# Designing a nanobody against N-alpha-acetyltransferase 60

This site on N-alpha-acetyltransferase 60 from Mycenaceae mixes greasy side chains with charged ones and exposed backbone. A binder has to cover the nonpolar surface without stranding polar groups that would otherwise pair with water. Every structure here is modelled, and every effect on binding is a computed prediction, not a measurement.

Target sequence: MAEKFALRPMHSHDIPAVLELHAILLPVSYSPSFFLHLLIQPTRICLIAAHEHSNRDSRPVAFISAVVHPEQRIEILTLGVLPTFRQHRLATRLVYAAIDALTGAMPATVDVFAQVSASNVPATSFYKHMGLHPSTVVIRDMFRTLPCGSRDAYIVSGRIQPPDGPDK

Starting nanobody: QVQLQESGGGLVQPGGSLRLSCAASGSISSFFIMGWYRQDPGKGRELVALINIQGNTLYAGSVKGRFTISRDNAKNTVYLEMSSLKPEDTAVYYCNAYEFDIGAGGQDFWGQGTQVTVSS

Computed backbone of the complex, before any changes:
Amino acid sequence: MAEKFALRPMHSHDIPAVLELHAILLPVSYSPSFFLHLLIQPTRICLIAAHEHSNRDSRPVAFISAVVHPEQRIEILTLGVLPTFRQHRLATRLVYAAIDALTGAMPATVDVFAQVSASNVPATSFYKHMGLHPSTVVIRDMFRTLPCGSRDAYIVSGRIQPPDGPDK
Amino acid sequence: QVQLQESGGGLVQPGGSLRLSCAASGSISSFFIMGWYRQDPGKGRELVALINIQGNTLYAGSVKGRFTISRDNAKNTVYLEMSSLKPEDTAVYYCNAYEFDIGAGGQDFWGQGTQVTVSS
Repeated sequence: MAEKFALRPMHSHDIPAVLELHAILLPVSYSPSFFLHLLIQPTRICLIAAHEHSNRDSRPVAFISAVVHPEQRIEILTLGVLPTFRQHRLATRLVYAAIDALTGAMPATVDVFAQVSASNVPATSFYKHMGLHPSTVVIRDMFRTLPCGSRDAYIVSGRIQPPDGPDK
Repeated sequence: QVQLQESGGGLVQPGGSLRLSCAASGSISSFFIMGWYRQDPGKGRELVALINIQGNTLYAGSVKGRFTISRDNAKNTVYLEMSSLKPEDTAVYYCNAYEFDIGAGGQDFWGQGTQVTVSS
């Protein structure tokens, strides 16, 4: 069998590892309360990818956190994959899994949006491939701690239909 | 266009210490994440430690408490201070750097590797 990754919800015992991944992969700091709200609030979800390894160290290697707003608009709050695992389509799989979980796997196209640095070309290209395109909305000074590149974010948005829908 | 050069490897006795360095040069002036991986012959590369441009770190469980990663952003250089070395730390150690913060897409860069041998 080829190398495998399990996608699953974050549980409370995962929080230290997931917090550590957020700190290393993202330029914005997230408090422990952010992660507790992902567990407690029914409109929010955090999914992780863990390497299925025979020696039982299934440390998380990727994550998505997302929230569903009224009218089933989905906001991707955080998304990250450890660099050595980025060739396994984990980010795409996590986005689809989060949509399915937040919408109850309804066979419908949903509105999705995310915030991204204007200077992060790989991220904007990934979102564009998923159908999310930049808007004119700019969030000033979102990335205050970055030493280079744009400190501003813009919103990417669009409609996504997960592939397991009836009209895929 | 991007070059990563490791140095500091070598032969050391169990319980000893080594300090690895990796300097990045070329067309990219800063990297969001730098780090170290290691590889035994015939096996895949194993994460050892990562450090981002803000100084946050992540360590493999097998090295936590014994290894310390640090970086000098002005020099685009990452360091690995290894102490309490064990024979199982014997490997080729590779420097790795990645330019961007969001983990969707993108390209990382690798050094040529430096041998660390811990012989009893």

Numbering runs sequentially along each chain, not by an antibody scheme. Swaps are always in the nanobody, whose binding loops are CDR1, CDR2 and CDR3. Each design is built on and compared with the baseline, the best design so far, which begins as the starting nanobody.

1. What does S30W+D101F+I102V+A104E do? It is predicted to bind better and becomes the baseline. In CDR1, W30 lies against target C148 and G149, where serine only grazed C148. In CDR3, F101 trades aspartate's hydrogen bond to target N120 for packing on R86 and P122, and V102 adds target L79. E104 keeps alanine's contact with target F126 while hydrogen bonding to T92 and the backbone of R89 and L90. The gain cannot be assigned to any one swap.

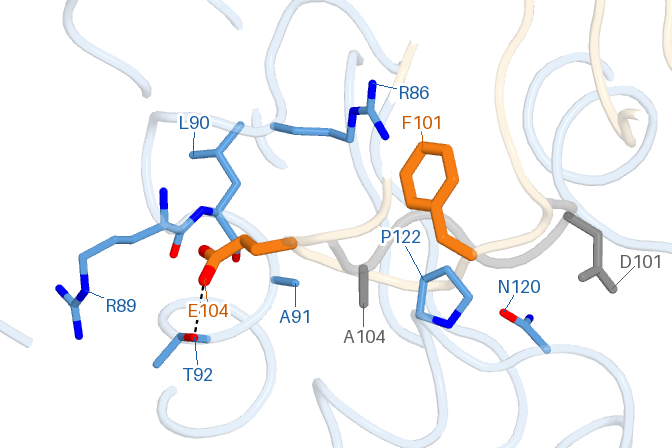
A104E and D101F near target R86, R89, T92 and P122, with old side chains gray, new ones orange and target residues blue. Here and below, any dashes link polar atoms that lie close in one sampled model; some don't hold up in repeat predictions, and the text doesn't count them.

2. How does I33L+G103Y compare? Predicted binding improves, and both swaps carry forward. G103 in CDR3 merely skimmed the target, whereas tyrosine packs against target L79, A123, F126 and Y127. In CDR1, L33 settles onto target I24 and P83, where isoleucine made little contact. A ring filling a largely nonpolar pocket is a plausible explanation, though L33 may contribute.

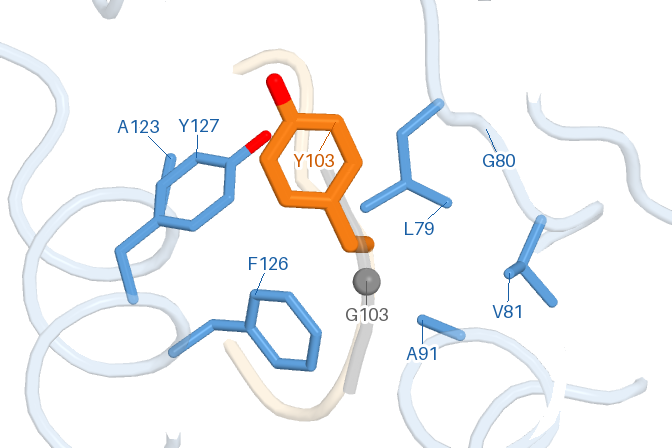
G103Y among target L79, A123, F126 and Y127.

3. What comes of N52E+L58F+Y103S+E104D? This design is predicted to bind far worse. No reliable bound structure emerges, so the new contacts are unknown. The swaps disturb both CDR2, where N52 and L58 met target I24, and CDR3, where Y103 and E104 met target F126, so the cause stays open.

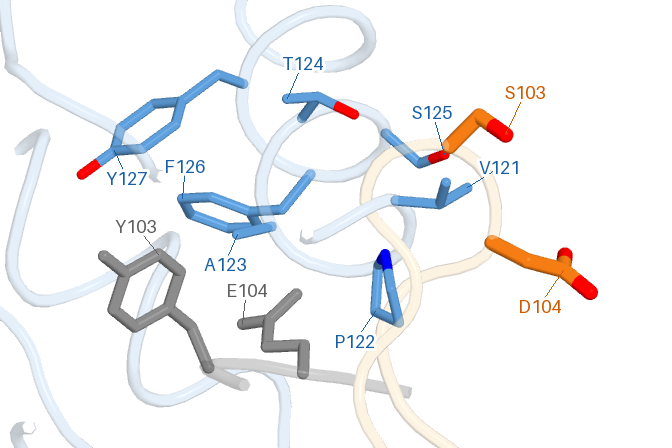
E104D and Y103S laid onto the earlier design's pose, near target A123, F126 and Y127.

4. Where does W30N+F101D lead? It leads to worse predicted binding. N30 loses tryptophan's contact with target C148. In the baseline as now modelled, F101 rests on target P27 and makes a backbone hydrogen bond to N120, but D101 only brushes V121. Replacing rings with small polar groups probably leaves less nonpolar surface buried.

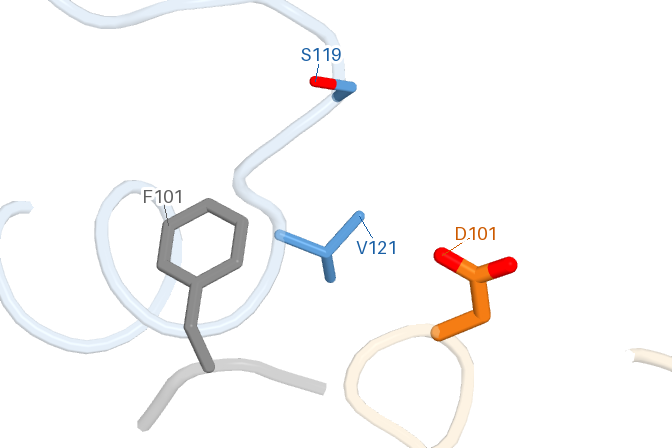
F101D near target S119 and V121, with the old binder laid onto the new pose.

5. What about Y98E alone? It is predicted to bind better and joins the baseline. This CDR3 tyrosine leaned on target P83, while glutamate forms a salt bridge with target R86. With nothing else swapped, the charge pair appears to be worth more than the ring's packing.

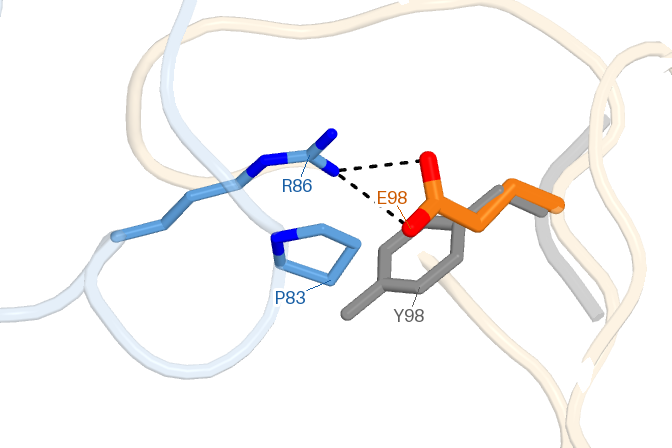
Y98E beside target P83 and R86.

6. How does L58D+E104D fare? Predicted binding is far worse. L58 covered target E20 and I24; aspartate gains a salt bridge to target R59 but sits near the negative E20. D104, a carbon shorter than glutamate, still touches target R89 but loses the hydrogen bonds to T92 and the backbone of L90, A91 and T92. Repulsion, lost packing and shortened reach could all matter.

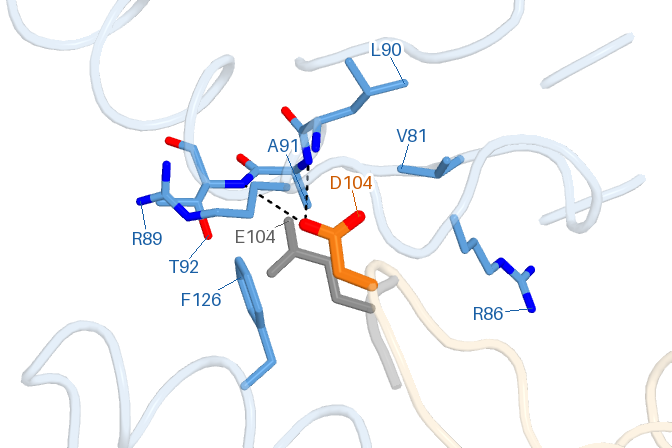
E104D near target R89, L90, A91 and T92.

7. What is the effect of Y103R? The design is predicted to bind worse. Arginine still reaches target L79 and F126 but gives up A123 and Y127. A flexible, charged side chain seems a poorer fit for this pocket than an aromatic ring.

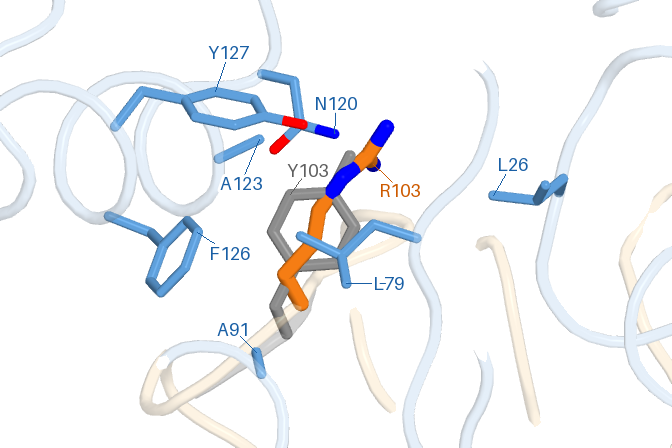
Y103R among target L79, A123, F126 and Y127.

8. What happens with W30N+Q54N+V102I? Predicted binding is about the same, so the baseline stays. N30 only grazes target P147, where tryptophan now packs. N54 in CDR2 keeps the hydrogen bond to target P27's backbone but loses T145. I102 covers target R86 and P122 as valine did and adds a backbone hydrogen bond to R86. Unless these effects cancel, W30 matters little, which points toward F101D as the costlier swap in design 4.

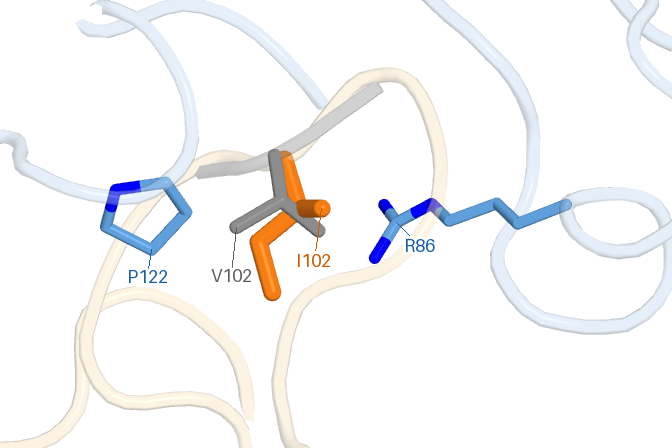
V102I beside target R86 and P122.

9. What does F32I+I51V+N52D+N56K bring? It is predicted to bind far worse. F32 in CDR1 spanned target L25, L26, P27 and L146, and isoleucine retains only L146. In CDR2, D52 and K56 lose the asparagines' hydrogen bonds to the target backbone around A23 and I24, while position 51 remains peripheral. Aspartate cannot normally donate a hydrogen bond to a carbonyl, which may be part of the cost.

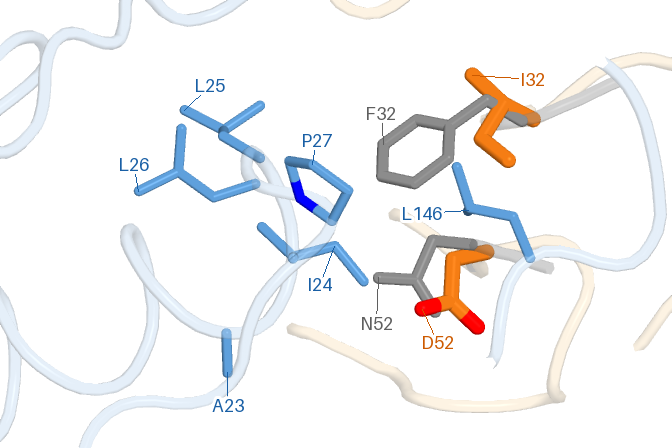
F32I and N52D near target A23, I24, L25, P27 and L146.

10. How does Q54N behave by itself? It leaves predicted binding essentially unchanged and is not kept. Like glutamine, asparagine here hydrogen bonds to target T145 and the backbone of P27, although it no longer packs on P27. Either amide length seems acceptable.

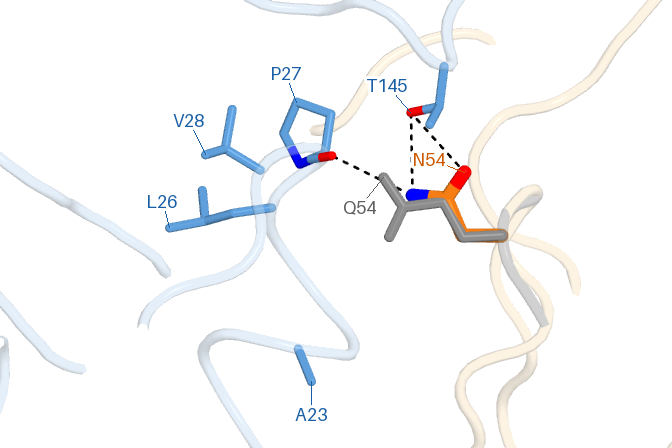
Q54N near target P27 and T145.

11. What follows from L50Y+Y103N? The prediction is for far worse binding. Y50 in CDR2 keeps leucine's contact with target I24 and adds L82 and P83, but N103 loses target A123 and Y127, as arginine did. An underfilled pocket is a likely cause, though L50Y may carry its own cost.

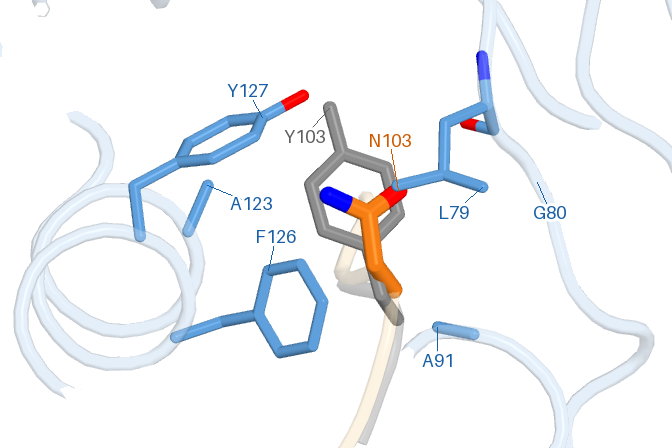
Y103N among target L79, A123, F126 and Y127.

12. How does W30N+F32N+F100G+Y103G turn out? It is predicted to bind far worse. N30 leaves the target, N32 only skims target L25, and G100 in CDR3 loses the packing on target S119 and N120. G103 makes a backbone hydrogen bond to target R86 but has no side chain for the pocket. Stripping these rings probably removes much buried surface, and glycines may also loosen the loop.

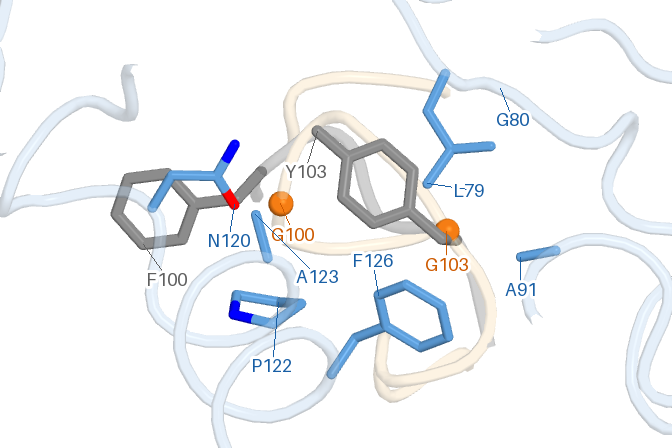
Y103G and F100G near target L79, N120, A123 and F126.

13. What does W30S+Q54N+E98Y+Y103G yield? Binding is predicted to be far worse. S30 hardly meets the target, and N54 loses target T145. Y98 packs on target P83 and R86 without the salt bridge, and G103 vacates the pocket. Since positions 30 and 54 tolerated change in design 8, the CDR3 swaps are the likelier causes.

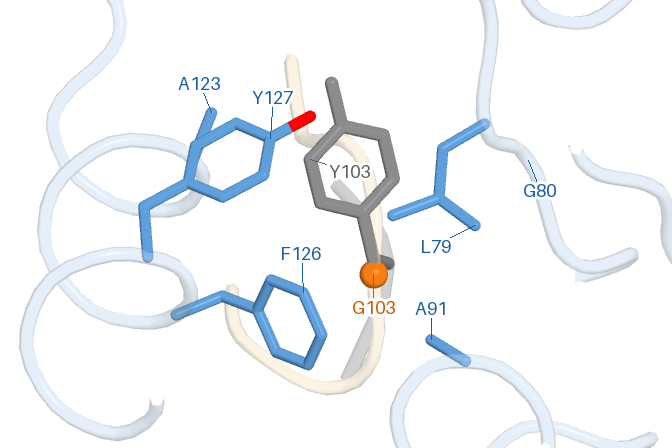
Y103G near target L79, A123, F126 and Y127.

14. And E98I+F100G+V102I+Y103G? This combination is predicted to bind far worse. I98 touches target P83 but cannot pair with the charge of R86, and both glycines give up their rings' packing. I102 moves from target R86 and P122 to L25, and the unchanged E104 loses its hydrogen bond to target T92. These shifts suggest that CDR3 as a whole sits differently.

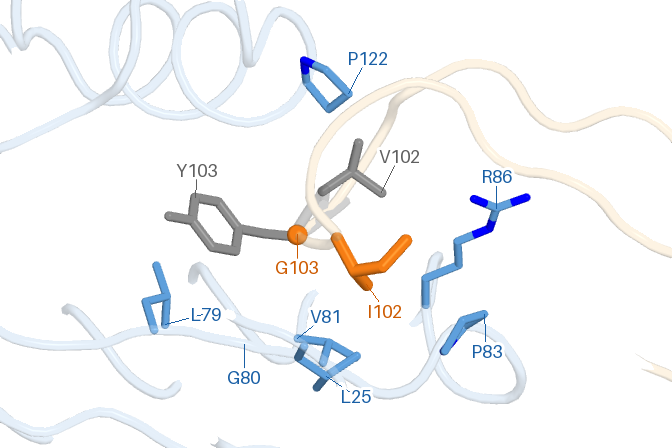
V102I and Y103G near target L25, L79, R86 and P122.

15. What does N52M do? Predicted binding gets worse. Methionine still packs on target I24, but lacks the amide that bonded to the backbone of A23 and I24. Those hydrogen bonds appear to be what makes asparagine valuable here.

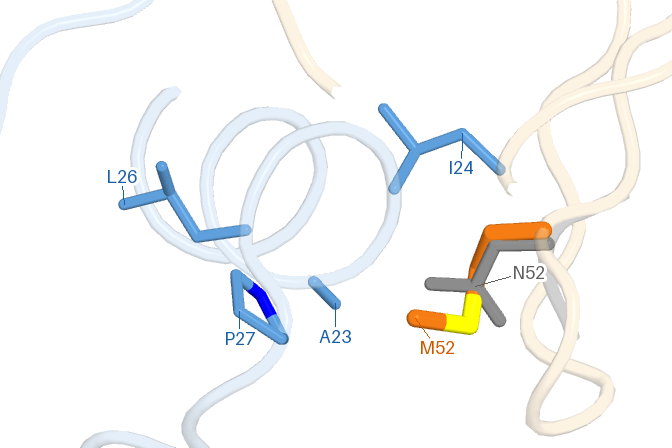
N52M beside target A23 and I24.

16. Where does N52F+I53V+L58P land? It is predicted to bind far worse, and no trustworthy complex is obtained. In the baseline, N52 bonds to the target backbone, I53 rests on target P147, and L58 covers target E20 and I24. Losing the amide could hurt, as could proline's constraint on the backbone, but there are no new contacts to settle this.

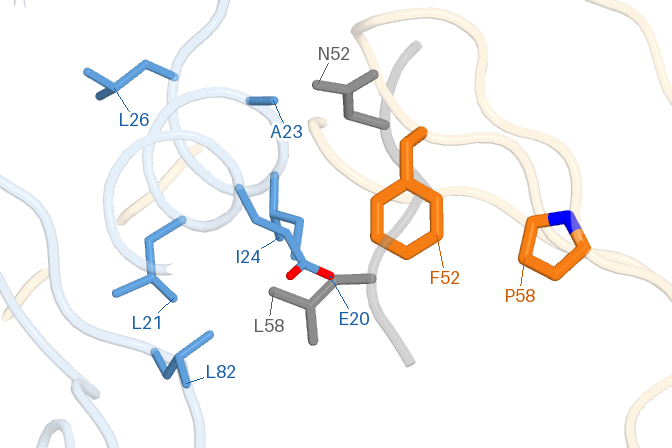
N52F and L58P near target E20, A23 and I24.

17. How does Q54L+L58Y+F101W measure up? It is predicted to bind better and becomes the baseline. L54 keeps the packing on target P27 but drops glutamine's hydrogen bonds. Y58 retains target E20 and I24, adds L21 and L82, and both touches and hydrogen bonds to R59. W101 holds target P27 and N120, leaving L26 for S117, F143 and L146. Broader coverage by the larger side chains plausibly explains the gain, though no swap is isolated.

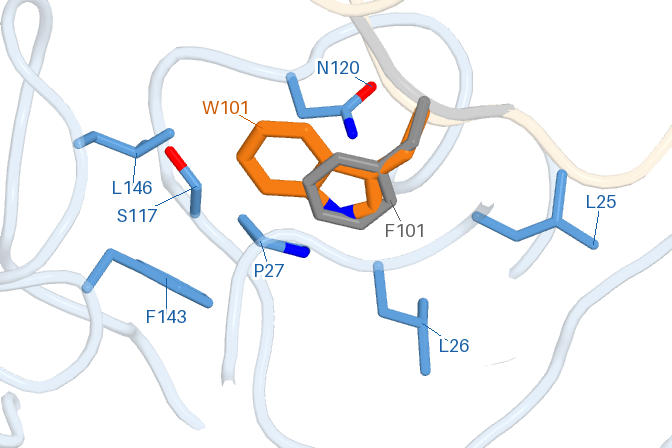
F101W among target P27, S117, N120, F143 and L146.

18. What results from W101D+Y103G+G105P? The design is predicted to bind worse. None of the new residues holds a steady target contact, so both rings' packing disappears. Proline also lacks a backbone NH, and G105's backbone hydrogen bond with target R86 is lost. Nearby V102 and E104 shed contacts too, suggesting that CDR3 pulls away.

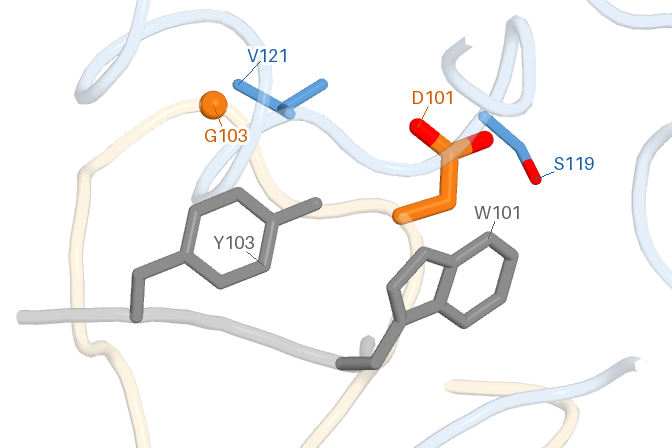
W101D and Y103G near target S119 and V121, with the old binder laid onto the new pose.

The best overall is design 17, which has a confidently modelled interface and is predicted to bind far better than the start. Relative to the starting nanobody, it carries S30W+I33L+Q54L+L58Y+Y98E+D101W+I102V+G103Y+A104E.

Final nanobody: QVQLQESGGGLVQPGGSLRLSCAASGSISWFFLMGWYRQDPGKGRELVALINILGNTYYAGSVKGRFTISRDNAKNTVYLEMSSLKPEDTAVYYCNAEEFWVYEGGQDFWGQGTQVTVSS

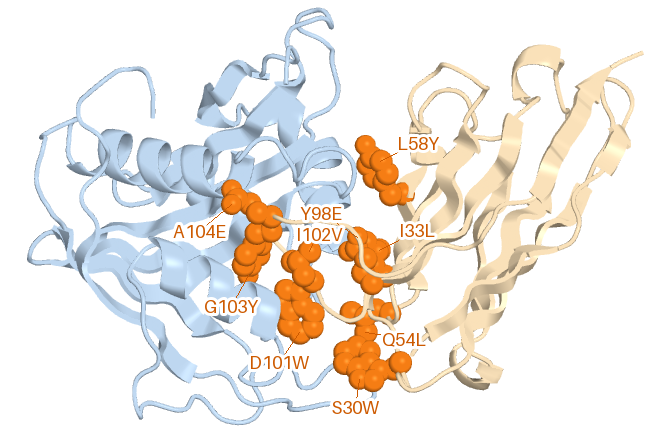
The whole final complex, with the target pale blue, the binder pale orange and side chains that differ from the start as orange spheres.

The predictions favor a CDR3 that combines rings with well-placed acids. Tyrosine at binder position 103 suits the pocket of target L79, A123, F126 and Y127, and a large aromatic at 101 suits the surface around target P27. Glutamate at 98 pairs with target R86, while glutamate at 104 reaches target T92 and the neighboring backbone.

In CDR2, the predictions favor asparagine at 52 for the backbone of target A23 and I24. Tyrosine at 58 and phenylalanine at 32 in CDR1 cover nearby nonpolar surface, though the evidence for them, as for 101 and 104, comes from combined swaps. Positions 30, 54 and 102 appear more forgiving.

The changes to avoid, by these predictions, are small or charged residues at 103, replacing N52 and losing the charge at 98. Aspartate at 58, 101 or 104, glycine at 100, and proline at 58 or 105 are also suspect, although each is tested only alongside other swaps.